# A minibinder against a nuclear transport factor 2 family protein

The binder covers a surface of loops, strands and helix, where aromatic, aliphatic and proline side chains lie alongside charged ones. That surface belongs to a nuclear transport factor 2 family protein from Burkholderia multivorans. All structures and binding outcomes here come from computation, not measurement.

Target sequence: MKTSSHDASNLPRAIVSFFSHLATDPQAVARCFTEDAVVLDERREHYGSAAIAAWNADVIAKYACTTEPVSSQTIGAQTTVTANVSGNFPASPIRLRFRFTVAGDLIIRLEISP

Starting minibinder, 93 residues: SERDRRLLADASREAVNRLRGVLERGDDARRVMRELAERFKRLPEGASPYYQAMKQLIIRKMDEFLRGEGGDPEERVREIFQALKKVLDYLLR

Co-folded model of the target and the binder:
């Protein structure tokens, strides 16, 4: 785990901030995105800052999870973070991929999938 | 989604009821488990990776039983029964 392409310390600031607030602060999560960004999660699209905050609040309410990034790969403007997601749901933990597209200092698109 | 939750809960409730019959009445464990595993495998792939993981955990345990893995068959049935009750309890909260 010594290759620079897989080192979490090299992640864009917006992505680091996203994971730092994901479990607790929907408004801080939304501020990691552009005003017209999109999150695709569970085959649903959440467009714009208000919808993204609402999406995060709903995820927190449903699953009460902690998310631990374990690896990442960046190709161009796209960064894929693989993370362990733990909670009190049966079959915890699960592993999810967070596929970010970043423009400048902000996230413009995030797709979450297994 | 609420549909995904309902489908998994319905399958889990049936599975709990049928495995109770295996444990209490001596119903045919292998036949019951094979039928349940097929039912769980026929559930649509839902949008929630959390519910999908719960479904796959159950399928894995049932397949392991059908392959004769994990030691004492009655204890494995009891373990699967308890796992299903935990999944059902979570889905109905």
């Amino acid at each position: 785990m010594k290759t620079s392409s897989h080192d979490a310390s090299n992640l864009p600031r917006a992505i680091v901030s996203f994971f730092s607030h994901l479990a607790t602060d929907p408004q801080a999560v939304a501020r990691c995105f552009t005003e017209d960004a999109v999150v695709l999660d569970e085959r649903r699209e959440h467009y714009g800052s208000a919808a993204i905050a609402a999406w995060n609040a709903d995820v927190i309410a449903k699953y009460a999870c902690t998310t631990e990034p374990v690896s990442s790969q960046t190709i161009g403007a796209q960064t894929t973070v693989t993370a362990n997601v733990s909670g009190n749901f049966p079959a915890s933990p699960i592993r999810l991929r967070f596929r970010f597209t970043v423009a400048g200092d902000l996230i413009i698109r995030l797709e979450i999938s297994p | 989604s609420e549909r995904d939750r309902r489908l998994l809960a319905d399958a889990s409730r049936e599975a709990v009821n049928r495995l109770r019959g295996v444990l209490e009445r001596g119903d045919d464990a292998r036949r019951v488990m094979r039928e349940l595993a097929e039912r769980f495998k026929r559930l649509p792939e839902g949008a929630s990776p959390y519910y999908q993981a719960m479904k796959q955990l159950i399928i894995r345990k049932m397949d392991e039983f059908l392959r004769g893995e994990g030691g004492d068959p009655e204890e494995r049935v009891r373990e699967i029964f308890q796992a299903l009750k935990k999944v059902l309890d979570y889905l109905l909260r």

Each step is compared with the reference, the best design up to that point, which is initially the starting design.

## Helices 3 and 4 and the binder's loops

Is the Y50F variant predicted to strengthen or weaken binding to the target?

Prediction: Neither; binding stays about the same. Tyr50, in binder helix 3, rests against the target's Tyr63, Phe89 and Ile94. Phenylalanine keeps these partners and also reaches Cys65 and Val85, suggesting that the hydroxyl is dispensable in this hydrophobic patch. The reference keeps tyrosine.

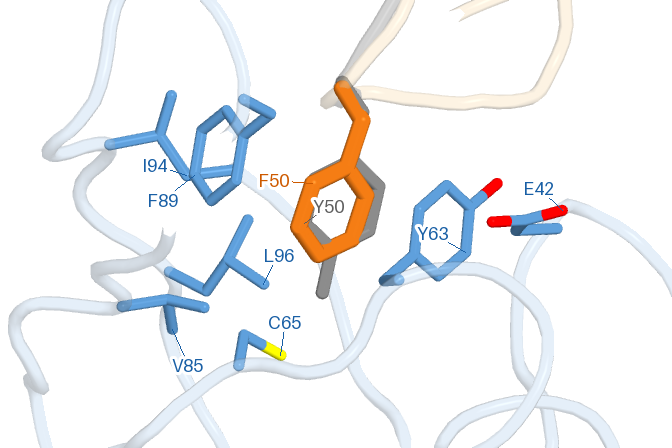
Y50F near target Tyr63, Phe89 and Ile94, with the old side chain gray, the new one orange and target residues blue. These views use one predicted model apiece and draw its polar contacts as dashes; the description keeps to bonds found in a majority of the models.

How is the thermodynamic favourability of binding affected by S1R with V87Y?

Prediction: It goes down sharply. Binder Ser1, at the chain's start, has no lasting target contact, while Val87 in helix 4 leans on target Pro90. The variant cannot be placed reliably on the target. Tyrosine may be too bulky beside Pro90, but neither substitution is tested alone.

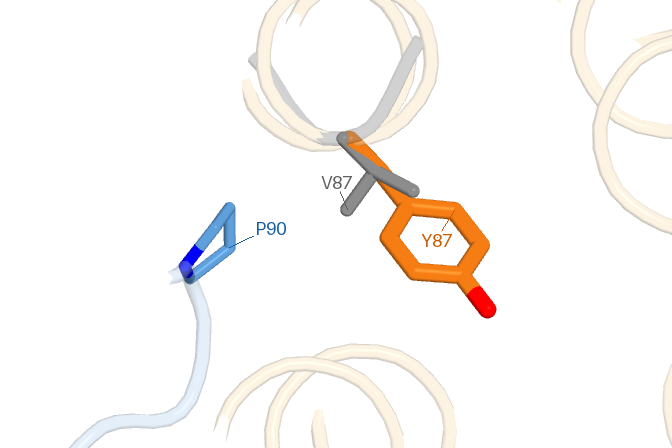
V87Y beside target Pro90, overlaid on the reference pose.

In which direction, if any, does binding change with Y50H and V87L?

Prediction: Downward; it deteriorates greatly, and the binder's placement becomes uncertain. Histidine brings a smaller, more polar ring to the site facing target Tyr63, Phe89 and Ile94, while leucine lengthens the side chain that meets target Pro90. Either could be responsible.

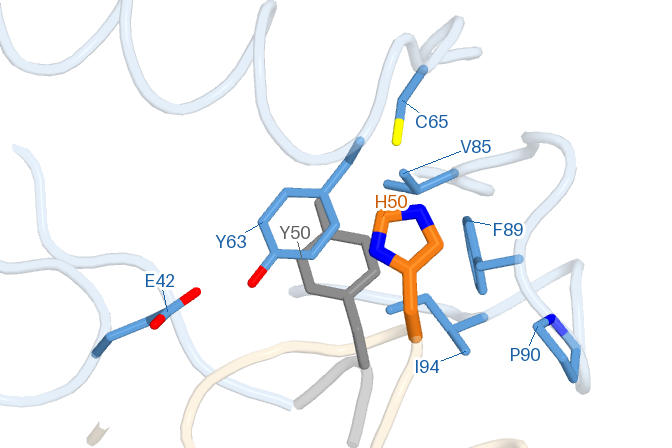
Y50H superimposed on the reference pose, among target Tyr63, Phe89 and Ile94.

What do E45W and L57V do to the binder's affinity?

Prediction: They lower it greatly. Glu45, in a binder loop, grazes target Arg43, and Leu57 in helix 3 sits against target Ala91. No dependable complex emerges for the variant. Losing a negative charge near arginine might hurt, as might valine's shorter reach and poorer fit to a helix.

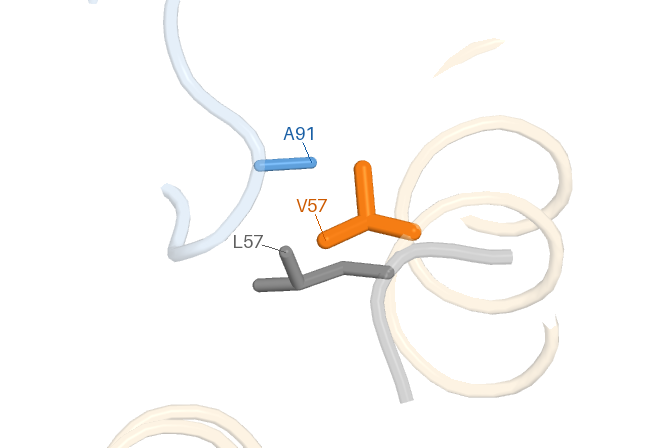
L57V next to target Ala91.

If we introduce L84A, should we expect the binder to improve?

Prediction: Yes, improvement is expected. Neither leucine nor alanine at this helix 4 position keeps contact with the target, but binder Met54 gains packing against target Phe89. The effect seems indirect, perhaps because a smaller side chain lets the helices settle differently. L84A enters the reference.

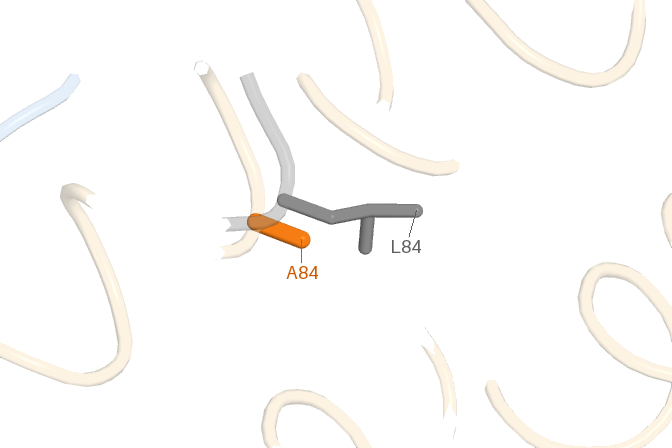
L84A, with no target residue near enough to be drawn.

## Around the target's Tyr63, Phe89 and Pro90

Are K86R and Y90R together predicted to strengthen or weaken binding?

Prediction: They weaken it severely. In helix 4, Lys86 only brushes target Pro90, whereas Tyr90 lies against target Phe89 and Pro90 and hydrogen bonds to the backbone of target Lys62. The variant has no trustworthy bound arrangement. Losing the ring is a plausible cause, though K86R may contribute.

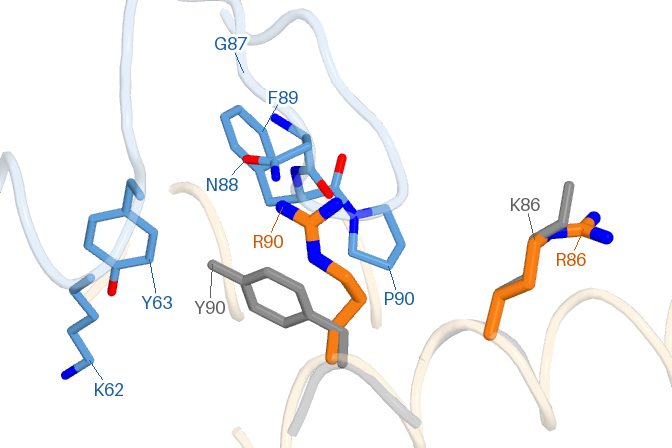
Y90R and K86R laid over the reference pose, near target Lys62, Phe89 and Pro90.

How does A53M affect the thermodynamic favourability of binding?

Prediction: It falls steeply. Ala53 in helix 3 lightly touches target Ala91 and Ile94, and with methionine the binder finds no clear position. There may be room here only for a small side chain.

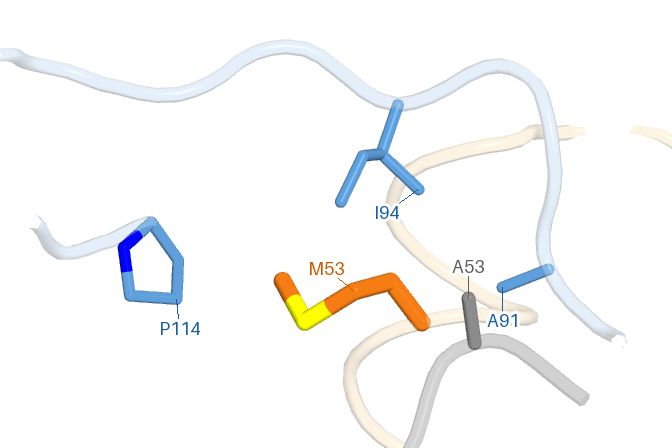
A53M with target Ala91, Ile94 and Pro114.

For the Y90S variant, which way does binding move?

Prediction: Downward, by a wide margin. Serine merely skims target Asn88, Phe89 and Pro90, giving up tyrosine's packing and backbone hydrogen bond. Elsewhere, binder Ser48 switches its hydrogen bond from target Tyr63 to Glu42, and binder Tyr50 loses target Val85. Binder Arg5 gains a hydrogen bond to target Tyr63 but nears the like charge of target Lys62. Removing the ring appears to unsettle the wider interface.

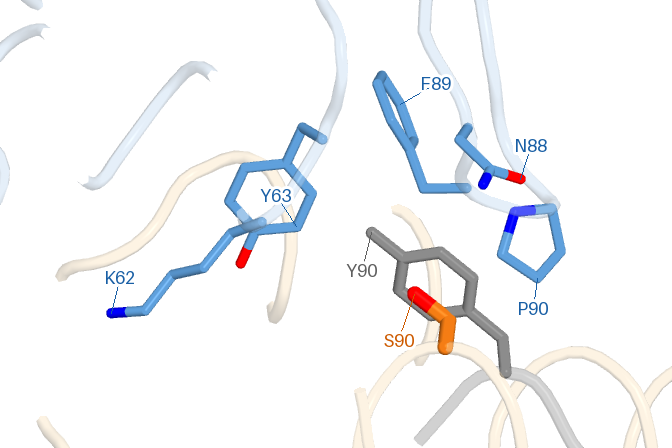
Y90S near target Lys62, Asn88, Phe89 and Pro90.

What does S48Y do to affinity for the target?

Prediction: It lowers it greatly. Ser48, in the loop before helix 3, hydrogen bonds to target Tyr63. The variant's contacts cannot be read with confidence, but a much larger side chain probably cannot put its hydroxyl in the same place and may crowd the site.

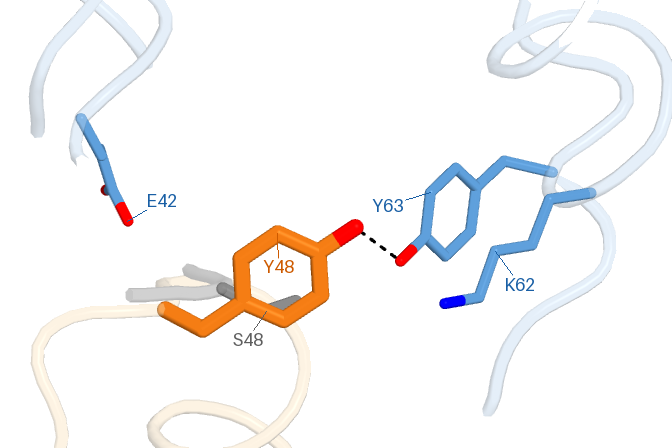
S48Y with target Glu42, Lys62 and Tyr63.

Should we expect E45P with Y50R to improve the binder?

Prediction: No, expect a decline. Binder Pro45 loses glutamate's faint contact with target Arg43. Binder Arg50 forms a salt bridge with target Glu42 and still meets Tyr63 and Phe89, but not Cys65, Val85 or Ile94, which tyrosine reaches in this reference. Binder Ser48 and Tyr90 lose their hydrogen bonds to the target, and Met54 parts from target Phe89. The salt bridge apparently cannot repay these losses, although proline may share the blame.

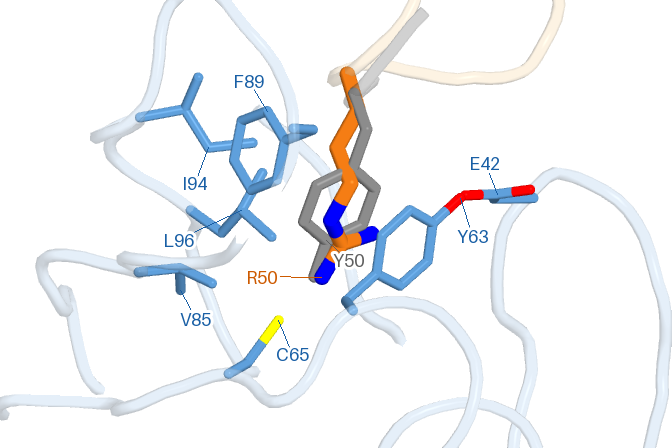
Y50R among target Glu42, Tyr63, Phe89 and Ile94.

Is Y50S predicted to strengthen or weaken binding?

Prediction: It weakens it drastically, leaving the bound geometry unresolved. Small, polar serine presumably cannot cover the patch of target Tyr63, Cys65, Val85, Phe89 and Ile94. Together with Y50F, this points to the ring as the useful part of binder Tyr50.

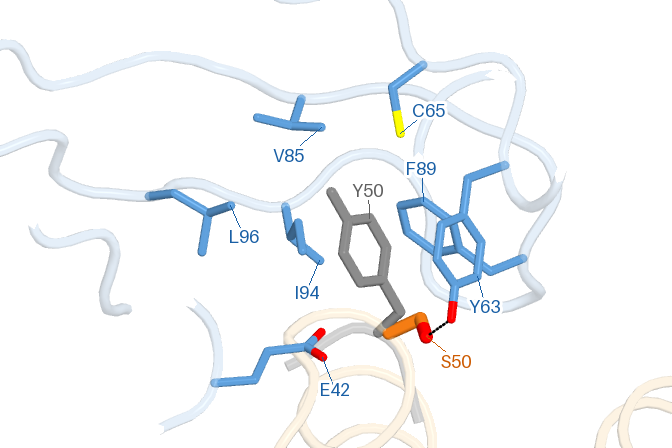
Y50S among target Tyr63, Cys65, Val85, Phe89 and Ile94.

How is the favourability of binding affected by V87T?

Prediction: It is essentially unaffected. Threonine touches target Pro90 more lightly than valine does, but has a similar size and branched shape, which may be enough. Val87 stays in the reference.

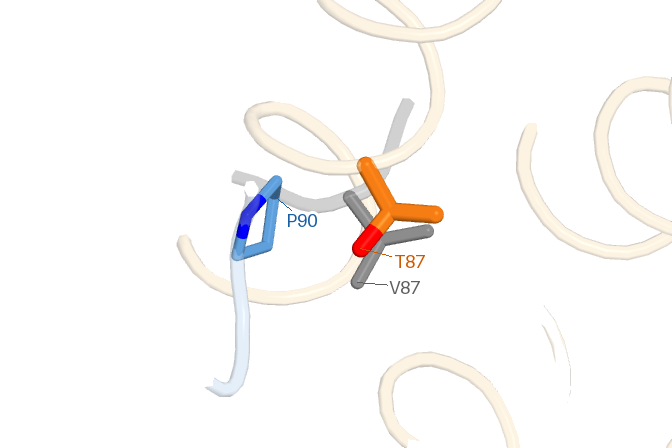
V87T beside target Pro90.

## From the loop before helix 3 across to helix 4

In which direction, if any, do G46M and K86D move binding?

Prediction: Upward; binding improves. Before and after, binder loop position 46 only grazes target Arg43, and helix 4 position 86 only grazes target Pro90. These contacts do not explain the gain, and neither substitution can be credited alone. Both join L84A in the reference.

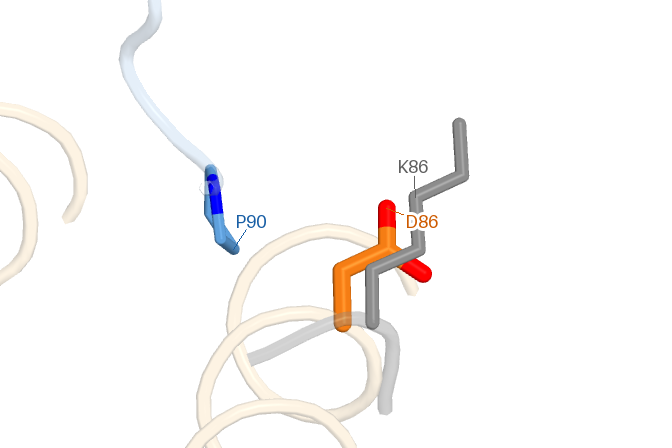
K86D near target Pro90.

What does P49V do to the binder's affinity?

Prediction: It lowers it. At the start of helix 3, valine meets target Leu96 and Pro114 just as proline does. However, binder Tyr50 loses target Val85, while binder Ser48 gains a hydrogen bond to target Glu42. Proline's rigid backbone may help position its neighbours.

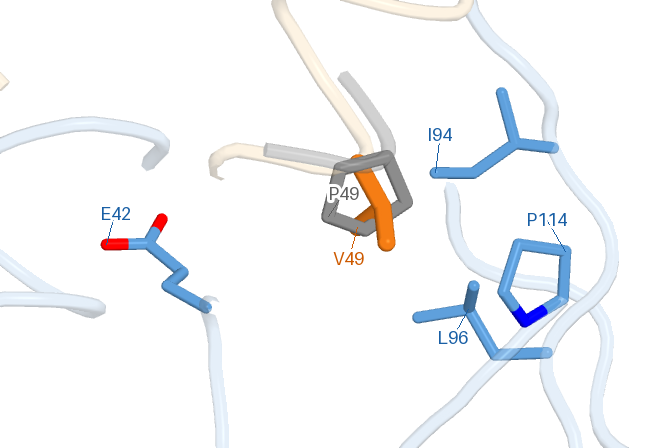
P49V with target Glu42, Ile94, Leu96 and Pro114.

If we introduce V87F, should we expect a better binder?

Prediction: No, expect a decline. Both side chains lie against target Pro90, so the contacts give no clear reason. A preference for compact residues at binder position 87 would fit the tolerated threonine and the declines of the paired variants containing tyrosine or leucine.

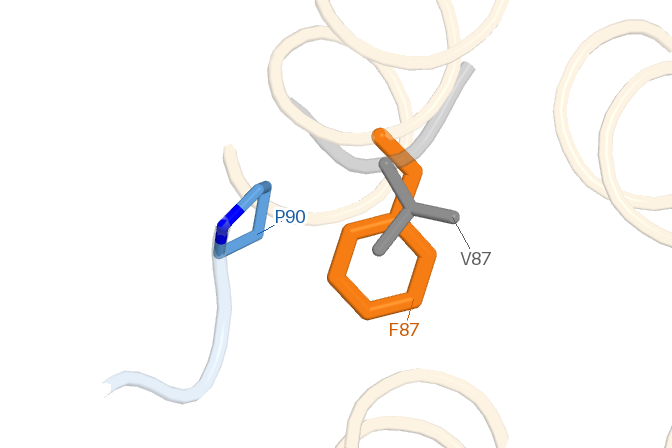
V87F beside target Pro90.

Are Y51G and D86R together predicted to strengthen or weaken binding?

Prediction: They weaken it greatly. Binder position 51, in helix 3, loses its slight contact with target Tyr63, while binder Arg86 packs against target Pro90 more closely than aspartate does. Glycine may destabilise the helix, or the charge reversal may be costly; this step cannot separate the two.

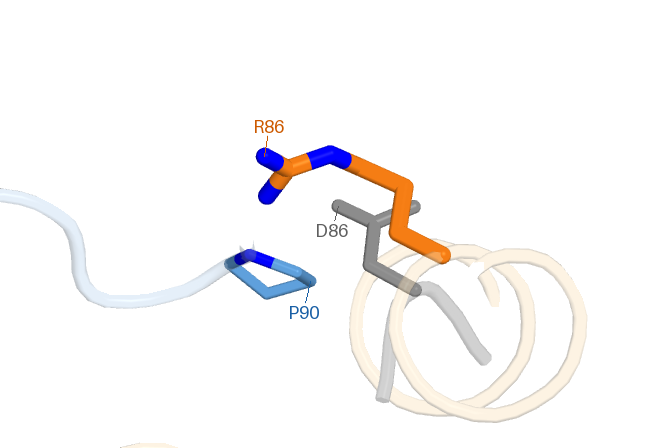
D86R near target Pro90.

How does Y90F affect the thermodynamic favourability of binding?

Prediction: It goes up. Binder Phe90 gives up the hydrogen bond to the backbone of target Lys62, keeps target Phe89 and Pro90, and adds packing against Tyr63 and Asn88. Binder Tyr50 loses target Val85. Without its hydroxyl, the ring at position 90 may be free to sit more snugly. Y90F is carried forward.

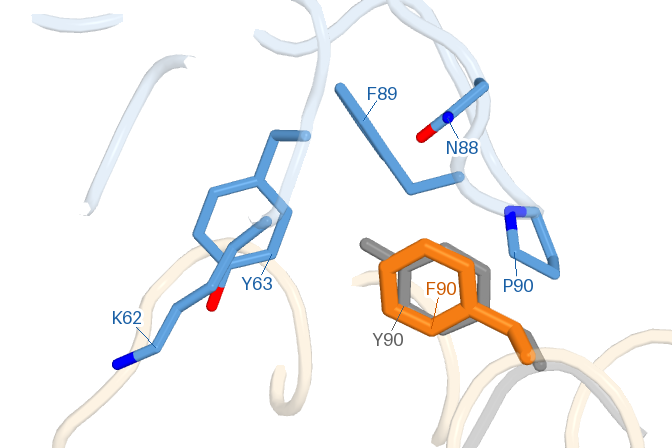
Y90F among target Lys62, Tyr63, Asn88, Phe89 and Pro90.

For the M54V variant, what is the direction of any change in binding?

Prediction: Steeply downward. Met54 in helix 3 rests on target Pro90, and valine keeps that contact while adding target Ala91, so the contacts alone do not account for the drop. A short, branched residue may suit the helix and its packing less well than flexible methionine. The reference keeps Met54.

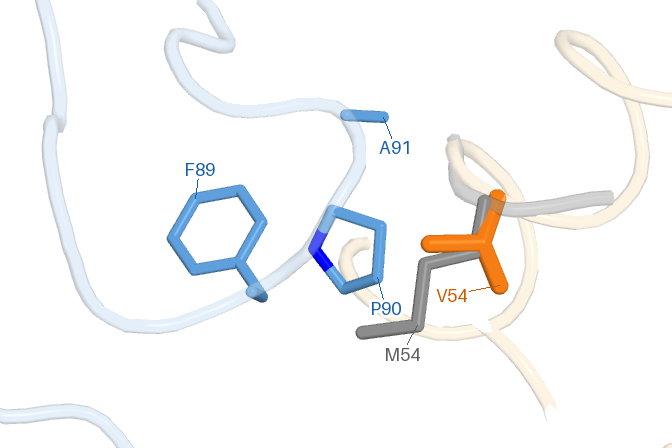
M54V with target Phe89, Pro90 and Ala91.

## The whole interface

The best design in the series carries G46M, L84A, K86D and Y90F, and is predicted to bind far better than the start.

Its sequence: SERDRRLLADASREAVNRLRGVLERGDDARRVMRELAERFKRLPEMASPYYQAMKQLIIRKMDEFLRGEGGDPEERVREIFQAAKDVLDFLLR

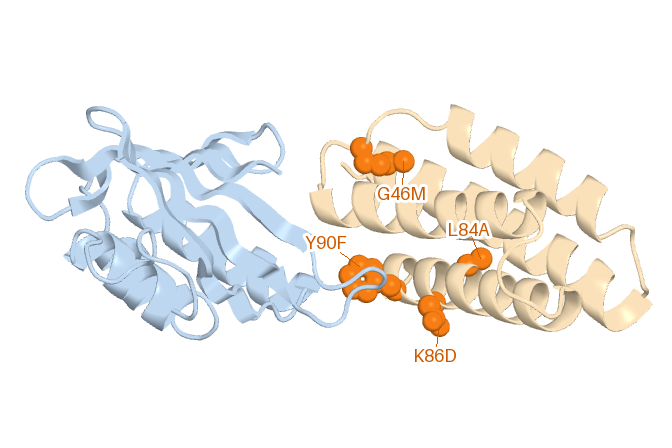
The final complex, with the target pale blue, the binder pale orange and side chains that differ from the start as orange spheres.

The predictions favour hydrophobic aromatic rings at binder positions 50 and 90, both against target Tyr63 and Phe89. Tyrosine or phenylalanine serves at 50, while phenylalanine is preferred at 90. Around them, the favoured binder has methionine at 54 and compact valine or threonine at 87 facing target Pro90, and proline at 49 against target Leu96 and Pro114. It also retains Leu57 against target Ala91, though that position is never varied alone.

Small residues are favoured at binder positions 48, 53 and 84, and Met46 with Asp86 is supported only as a pair. The predictions argue against serine at 50 or 90, bulk at 48, 53 or 87, and valine at 49 or 54. Arginine at 50 or 90 and glycine at 51 also look unpromising, on the weaker evidence of paired substitutions.